The target is a phosphate ABC transporter ATP-binding protein from Actinomycetota.

Target sequence: MAHPSDRAGPRHADGPVFTFTGVGVRRAQRWTLRAVTAEVPGTGVTAVVGPSGAGKTTLLRLCNRLDVPDAGVVSFRGHDVAALDPLRLRRQVGMVFQRPTVFGGTVRDNLLVARPGAAEEDLVGALRGVAVGPELLDQPAGQLSGGEAQRVCLARTLITEPEVLLLDEPTSALDAGARMAFERLVAELVRRGLPALWVTHDLDQLHRVADHVLVVAAGQLLHAGPAAALSDQPDVLALLRSGTGDHEVRTDGATAREQGRKQP

Starting nanobody, numbered sequentially along the chain: QVQLVESGGGLVQPGGSLRLSCAASGFTISESFMTWVRQAPGKGPEWIAVITPSGGTRRTDSTKGRFTISRDNAKNTLYLQMTSLKPEDTALYYCAKRNFNRSGYSYRGPGTQVTVSS

Modelled complex:
């Protein structure tokens, strides 16, 4: 009998941070995810890649119970997330969304939503942790640039001291400079022991940030393994080219006809 | 149990054609990503083509369009139509199912030998 979670115990960081076992999610009459079985390592960056509509964001949202599975089990550090207190889970599993979700009020107000009792030094420390000066604390959050807003959202997530970071296309709306700066920030957090699960459609970004990769296509896990070994999977790489992903549309019969248009 | 059994290989002259078949059991091929791979003696495996559940296909540039993947969902069978065969196409050809459960591996068949020789 396999007992890796039991052997790993709470003090071992080398066990998986998440495990998916036969996971399915159904939206209306369609399976958004179908029988997904995978592990997310407890260290480093795990990238989740695949065509648009493949189920990548759904996989992320299962990890903190923003979505619930219709089949199978999602485990956080060996514990079924369905059996965990959802408020505690959401503090332990921090999420950063594709579009910055700043709340009304100041940057200070946004940080205090995440940690209501935070002292001034905690607020300053959270901003410093994302390379933002404390002078921003009293600025209206609605006036931030896109890059600043994303860093503030990251700081708001980090102030709860999460055990893992979920990143849902966190740089897609950022220019190249802001994207690279964000990537370096997350790399430093990961170096300090904060594992991350990072959804992206950008294979160059995958190459820059990822230690491990999960490839999702048509709601199924197509591949998982070290990111460096993805080049050994040419059929997977061929399916990740933009032509196939760009035309993966959620219409039944039309999807079958449209795939013929993209054959080389 | 997932099983894949390839057939249709054999000895063929350069310029000839073959159609390889991969009979699948234990799963529905139209719900899976299916692939053809070949392995020549002394070489590593070489991906040839993939077909998606929705029927879209991709193929390697190295065969220059001579090989076409297809399937017959009613027979639960995958095909590789090969034309204009060359001696360098000599290899063991096998199909594989992309189904990545906890261990991260795909199922494959034992393969069918294609030998292109004058």
């Amino acid at each position: 009998m396999a007992h890796p979670s039991d052997r790993a115990g709470p003090r071992h960081a080398d066990g998986p941070v998440f495990t998916f076992t036969g996971v399915g999610v159904r939206r209306a009459q369609r399976w958004t995810l179908r029988a997904v079985t995978a592990e997310v390592p407890g260290t480093g960056v795990t990238a989740v890649v695949g065509p648009s509509g493949a189920g990548k964001t759904t996989l992320l949202r299962l990890c903190n119970r923003l979505d619930v599975p219709d089949a199978g089990v999602v485990s956080f550090r060996g514990h079924d997330v369905a059996a965990l207190d959802p408020l505690r889970l959401r503090r332990q599993v921090g999420m950063v969304f594709q579009r910055p979700t700043v709340f009304g009020g100041t940057v200070r107000d946004n940080l205090l939503v995440a940690r209501p009792g935070a002292a001034e030094e905690d607020l300053v420390g959270a901003l410093r942790g994302v390379a933002v000066g404390p002078e921003l604390l009293d600025q209206p959050a609605g006036q931030l640039s896109g890059g600043e807003a994303q860093r503030v959202c990251l700081a708001r997530t980090l102030i709860t001291e999460p055990e893992v970071l979920l990143l849902d296309e966190p740089t897609s709306a950022l220019d190249a400079g802001a994207r690279m700066a964000f990537e370096r920030l997350v790399a430093e957090l990961v170096r300090r022991g904060l594992p991350a699960l990072w959804v992206t459609h950008d294979l160059d970004q995958l190459h820059r940030v990822a230690d491990h990769v999960l490839v999702v296509a048509a709601g199924q896990l197509l591949h998982a393994g070290p990111a460096a070994a993805l080049s050994d999977q040419p059929d997977v790489l061929a399916l990740l080219r933009s032509g196939t992903g760009d035309h993966e549309v959620r219409t039944d019969g039309a999807t079958a006809r449209e795939q013929g248009r993209k054959q080389p | 149990q997932v099983q894949l059994v390839e057939s249709g290989g054999g000895l063929v002259q350069p310029g000839g054609s073959l159609r390889l078949s991969c009979a699948a059991s234990g799963f529905t091929i139209s719900e899976s990503f299916m692939t053809w791979v070949r392995q020549a003696p002394g070489k590593g495996p070489e991906w040839i083509a993939v077909i998606t559940p929705s029927g879209g296909t991709r193929r390697t540039d190295s065969t220059k369009g001579r090989f076409t993947i297809s399937r017959d969902n009613a027979k639960n069978t995958l095909y590789l139509q090969m034309t204009s065969l060359k001696p360098e196409d000599t290899a063991l050809y096998y199909c594989a199912k992309r189904n990545f459960n906890r261990s991260g591996y795909s199922y494959r068949g034992p393969g069918t030998q294609v030998t292109v020789s004058s």

All structures here are computed, and each effect reflects how a prediction rates the interface, with nothing measured in the lab.

## Round 1: R58L+R102T

The binder's R58, in CDR2, lies against target A238 and L239 and hydrogen-bonds to the A238 backbone, while R102 in CDR3 has no steady partner. Predicted binding is essentially unchanged, so the starting design remains the reference. In a shifted pose, leucine keeps both neighbours and adds target S242, and T102 stays free. The arginine's hydrogen bond appears replaceable.

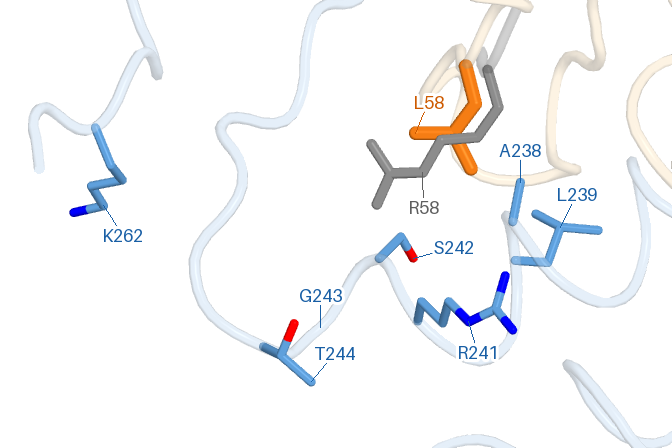
R58L, with the old side chain gray, the new one orange and target residues, including A238, L239 and S242, blue. Only one of the repeated predictions is pictured each time, with dashes for its possible hydrogen bonds; the description keeps to bonds found in a majority of the models.

## Round 2: R98H

R98 in CDR3 rests on target L222, hydrogen-bonds to Q233 and forms a salt bridge with D235. With histidine, the modelled interaction gets weaker. The variant cannot be placed reliably, but a shorter, mostly neutral side chain probably lacks the reach and charge to pair with the aspartate.

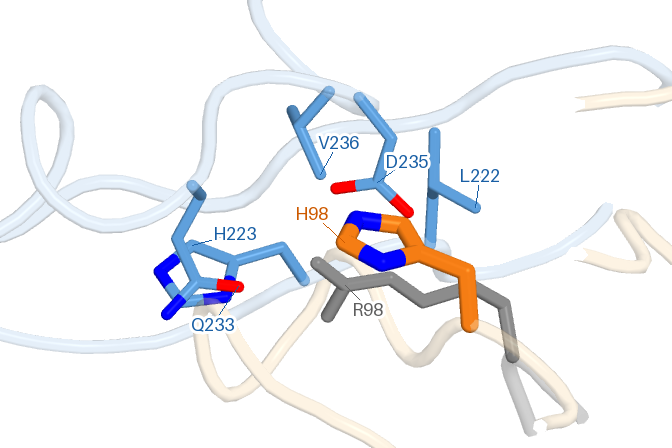
R98H laid onto the reference pose, near target L222, Q233 and D235.

## Round 3: R58L+R98H

Both arginines change together, R58 beside target A238 and L239, and R98 beside target L222, Q233 and D235. The pair is predicted to be harmful, and no dependable pose emerges. R98H is the likely cause, since it is unfavorable alone and R58L is tolerated in round 1.

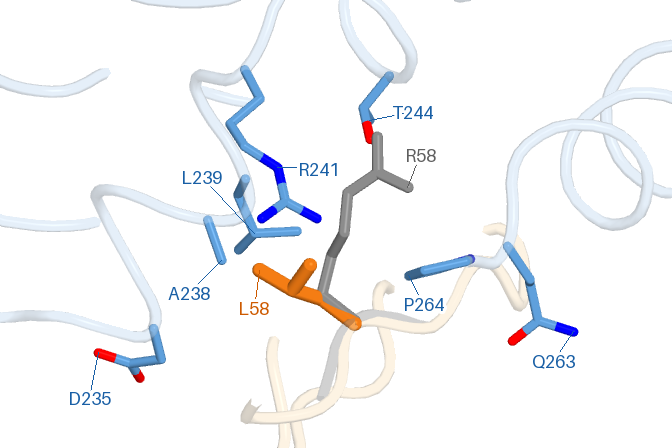
R58L laid onto the reference pose, near target D235, A238 and L239.

## Round 4: R58E

This mutation reverses the charge of the CDR2 residue that touches target L239 and bonds to the A238 backbone. Predicted binding is stronger, and the variant becomes the reference. Glutamate stays against target A238 and L239 and hydrogen-bonds to S242 and T244, whose hydroxyls suit a carboxylate. The pose also shifts, giving the binder's E31 a salt bridge to target R34. The gain could come from these polar contacts or from removing the long arginine.

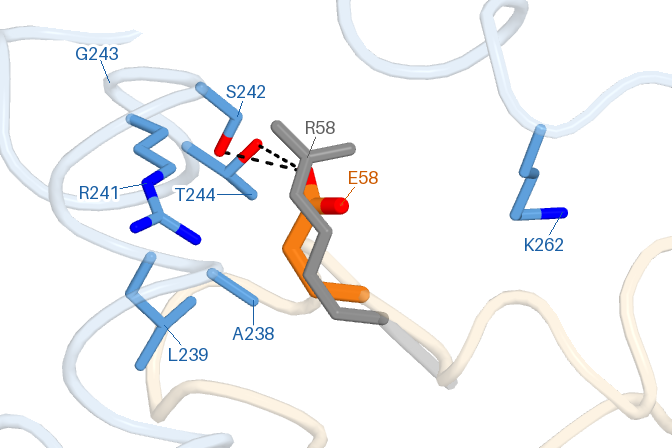
R58E among target A238, L239, S242 and T244.

## Round 5: G104L

G104 in CDR3 only grazes target Q233. Leucine here makes the modelled interaction much weaker, leaving no trustworthy pose to inspect. Glycine may allow a backbone shape the loop needs, or there may be no room for a large side chain.

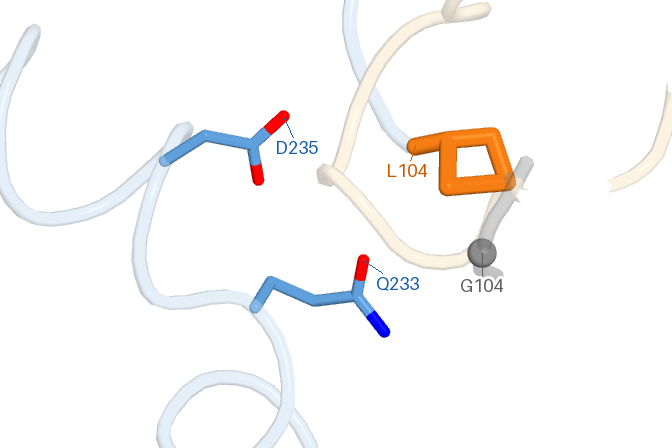
G104L laid onto the reference pose, beside target Q233 and D235.

## Round 6: G56L+F100V

G56 in CDR2 brushes target T244, and F100 in CDR3 leans on target L221 and L222. The combination is predicted to be helpful and is carried forward. As the binder resettles, L56 lightly meets target L239, S242 and D246, and V100 lies against target Q220. The binder's N101 gains hydrogen bonds to the backbone of target A35 and T37 and a contact with V36, while binder E58 loses its bond to target T244. A smaller residue at 100 may let CDR3 approach that strand, though neither mutation is tested alone.

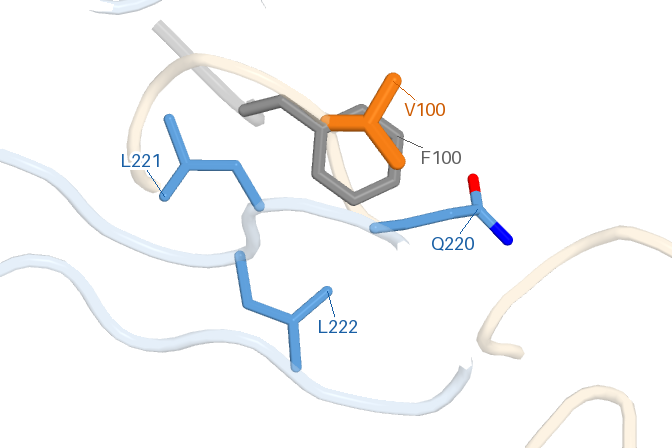
F100V beside target Q220, L221 and L222.

## Round 7: S54D+S103N

S54 in CDR2 makes no lasting contact, whereas S103 in CDR3 hydrogen-bonds to target H223. The modelled interaction gets stronger, and both mutations join the reference. D54 now touches target A218. N103 keeps the bond to target H223, rests against that residue and reaches the A224 backbone. In the adjusted pose, binder L56 meets target P51 and binder N101 leaves target V36. Both new side chains add contacts, so either could contribute.

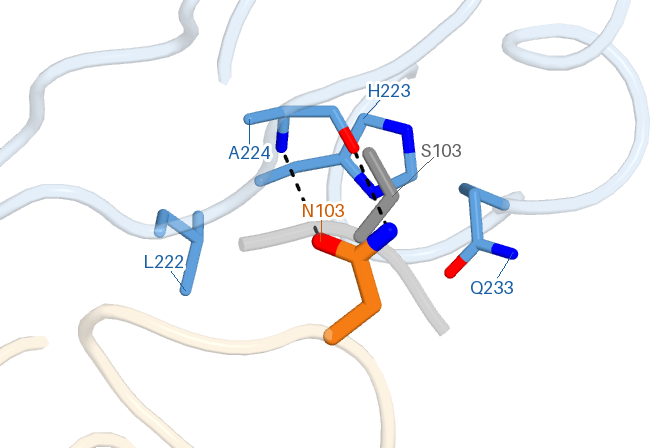
S103N with target L222, H223, A224 and Q233.

## Round 8: E58A

The binder's E58 now sits against target A238, L239 and S242, without its earlier hydrogen bonds. Trimming it to alanine strengthens predicted binding, and this becomes the reference. A58 retains the contacts with target A238 and L239 and adds none. The benefit plausibly comes from removing a carboxylate that is costly to hold against a nonpolar patch with no bonding partner.

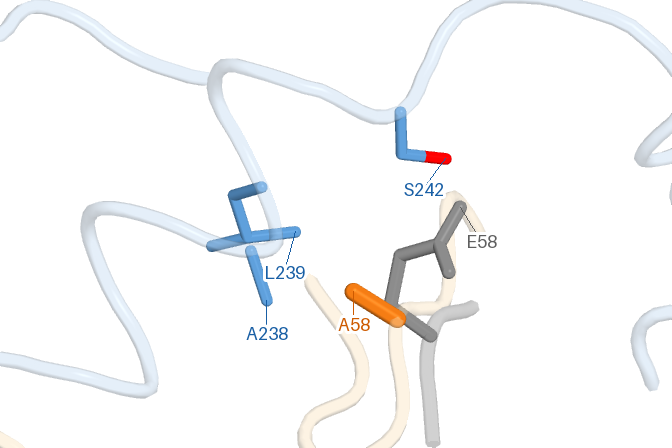
E58A facing target A238, L239 and S242.

## Round 9: N99E+V100T

In CDR3, N99 has only a glancing contact with target L222, and V100 rests on target Q220. The pair is predicted to be harmless but brings no gain, so the reference stands. Although the pose moves, both positions keep the same neighbours. Threonine is close to valine in shape, and position 99 seems too peripheral for a charge to matter.

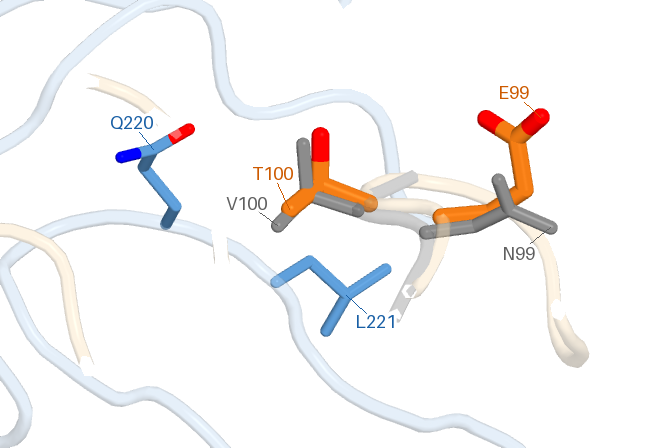
N99E+V100T near target Q220 and L221.

## Round 10: F33D+T57I

F33 in CDR1 covers target A217, Q220 and L222, while T57 in CDR2 hydrogen-bonds through its backbone to target S242. Predicted binding is far weaker, and the complex has no reliable arrangement. Putting a charge in place of an aromatic ring on a largely nonpolar patch is the likelier problem, since isoleucine could still make a backbone bond. The two effects are not separated, however.

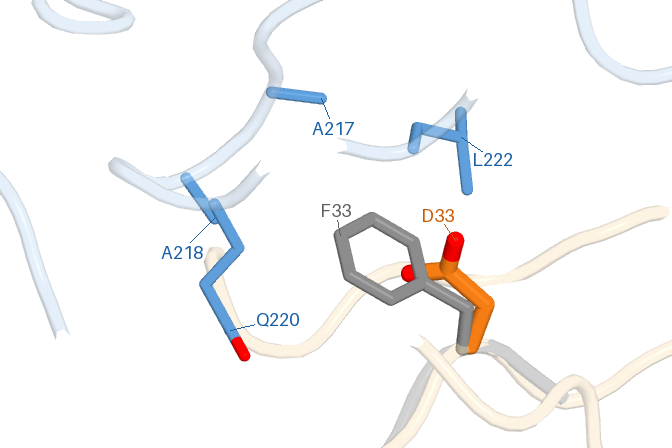
F33D laid onto the reference pose, near target A217, A218, Q220 and L222.

## Round 11: N101Y

N101 in CDR3 touches target T37, hydrogen-bonds to the backbone of A35 and T37, and pairs main chain to main chain with L221. Tyrosine is predicted to be harmful. Its ring lies on target L221 and A224 in a shifted pose, where binder V100 trades target Q220 for L221 and H223. Binder R98 replaces N103 in bonding to that histidine, and binder L56 loses target P51. The new packing apparently cannot make up for a small amide fitted to the target's backbone.

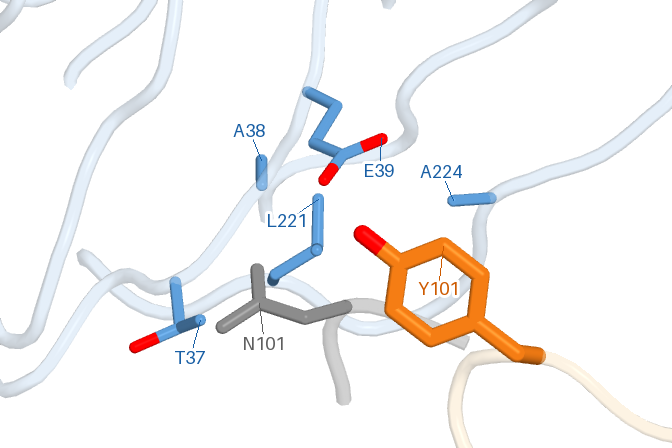
N101Y with the old binder laid onto the new pose, near target T37, L221 and A224.

## Round 12: F33M

Here the CDR1 ring over target A217, Q220 and L222 gives way to a flexible hydrophobic chain. The modelled interaction weakens. Methionine keeps target L222 and reaches L239 but leaves A217 and Q220. With the accompanying shift, binder V50 and R98 lose their packing against target D235, and R98 swaps packing on target L222 for a bond to its backbone. Hydrophobicity alone seems insufficient at this position.

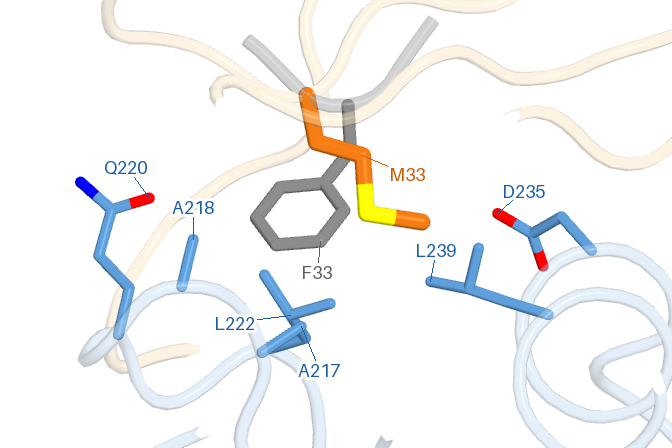
F33M among target A217, Q220, L222 and L239.

## Round 13: N103G

This removes the CDR3 side chain that bonds to target H223 and the A224 backbone. Predicted binding holds about level, and the reference keeps N103. Glycine makes no steady contact, so those bonds seem to add little overall, perhaps because water serves equally well. That hints at a role for S54D in round 7 without establishing it.

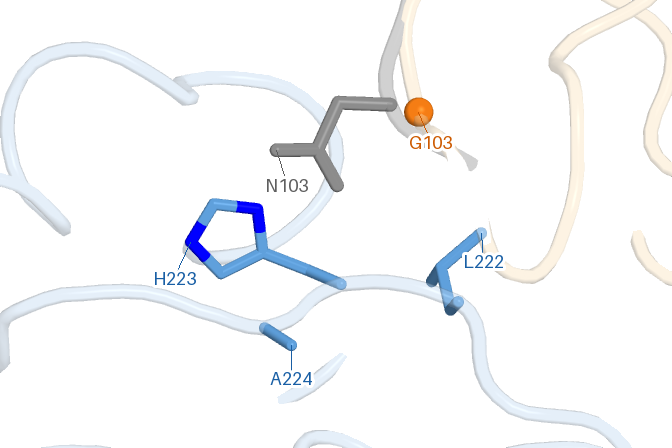
N103G beside target L222, H223 and A224.

## Round 14: N99L

The binder's N99, which just skims target L222, becomes hydrophobic. There is no appreciable change in the modelled interaction, and the reference is retained. The pose shifts, yet leucine engages target L222 no more than asparagine does. Together with round 9, this suggests that position 99 contributes little to the interface.

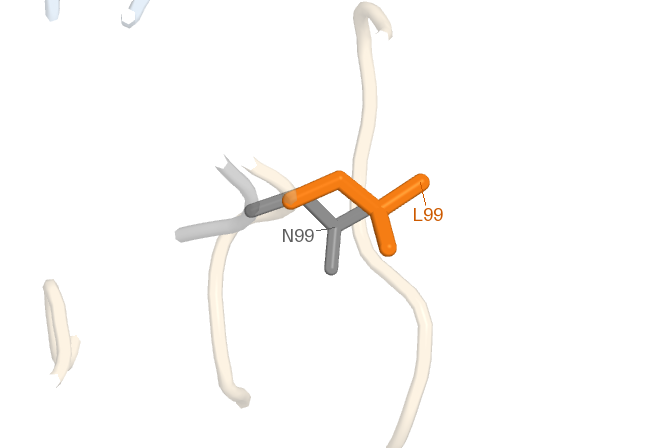
N99L, with no target residue close enough to be drawn.

## Round 15: P53I+N103L

P53 in CDR2 sits against target A218, and N103 in CDR3 bonds to target H223 and A224. Changing both is predicted to be very harmful. I53 moves to target Q220, and L103 hardly reaches target H223. Binder V100 gains target L221, but binder N101 loses its bonds to target A35 and L221, and binder Y105 its bond to target D235. Because glycine is tolerated at 103, losing the asparagine is an unlikely explanation. Either the loss of proline's rigidity or the new hydrophobic bulk may displace the loops.

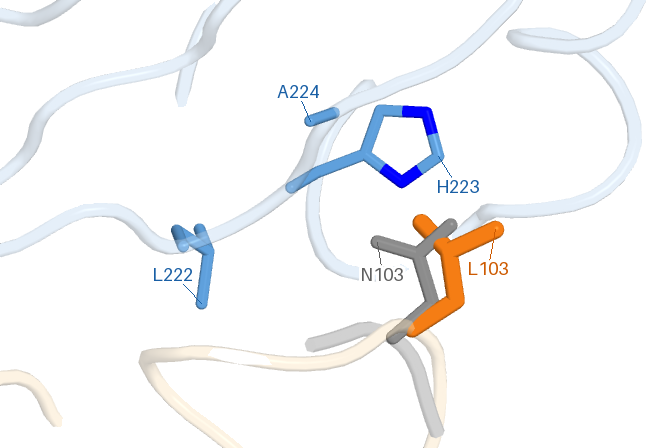
N103L beside target L222, H223 and A224.

## Round 16: F33L

A branched aliphatic side chain replaces the CDR1 ring that spans target A217, Q220 and L222. Predicted binding is weaker, so F33 stays. Leucine holds only target L222, and as the pose shifts, packing is lost between binder V50 and target D235 and between binder R98 and target L222. As with methionine, the implication is that the broad ring both covers this patch and helps seat its neighbours.

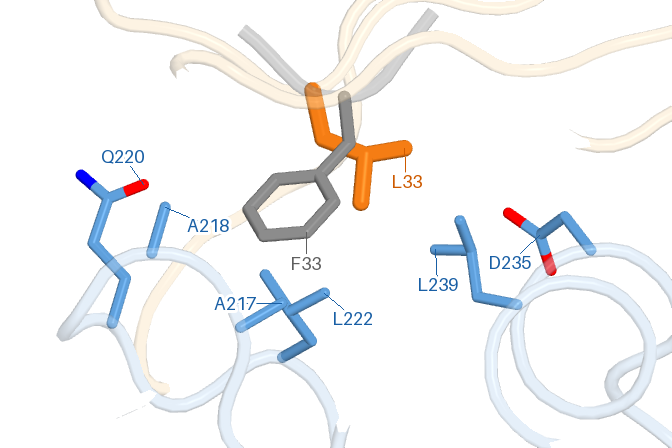
F33L among target A217, Q220, L222 and D235.

## What this target wants from a binder

The best design is the round 8 variant, S54D+G56L+R58A+F100V+S103N relative to the start. Its predicted binding is far stronger than the starting design's, and its interface is modelled with confidence.

Final sequence: QVQLVESGGGLVQPGGSLRLSCAASGFTISESFMTWVRQAPGKGPEWIAVITPDGLTARTDSTKGRFTISRDNAKNTLYLQMTSLKPEDTALYYCAKRNVNRNGYSYRGPGTQVTVSS

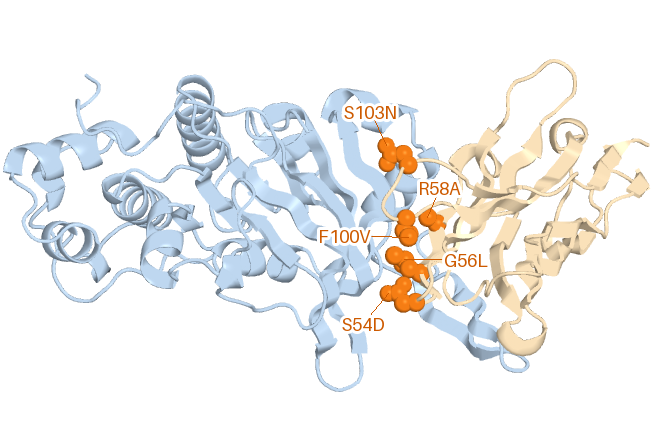
The whole final complex, with the target pale blue, the binder pale orange and the side chains that differ from the start as orange spheres.

The predictions favor a binder anchored by an aromatic ring at 33 over target A217, Q220 and L222, an arginine at 98 reaching target Q233 and D235, and an asparagine at 101 bonding to the backbone of target A35 and T37. They also favor glycine over a bulky residue at 104.

Around the target's helix from P234 to L239, the modelled interface is largely nonpolar packing from binder W47, V50, T52, L56 and A58, although the first three are never varied. At 58, alanine fares best of the residues tried. L56 with V100, and D54 with N103, are favored as pairs. There is latitude at 99, for threonine at 100 and for glycine at 103.

The predictions argue against aliphatic replacements at 33, histidine at 98, tyrosine at 101 and, most strongly, G104L and the combinations F33D+T57I and P53I+N103L.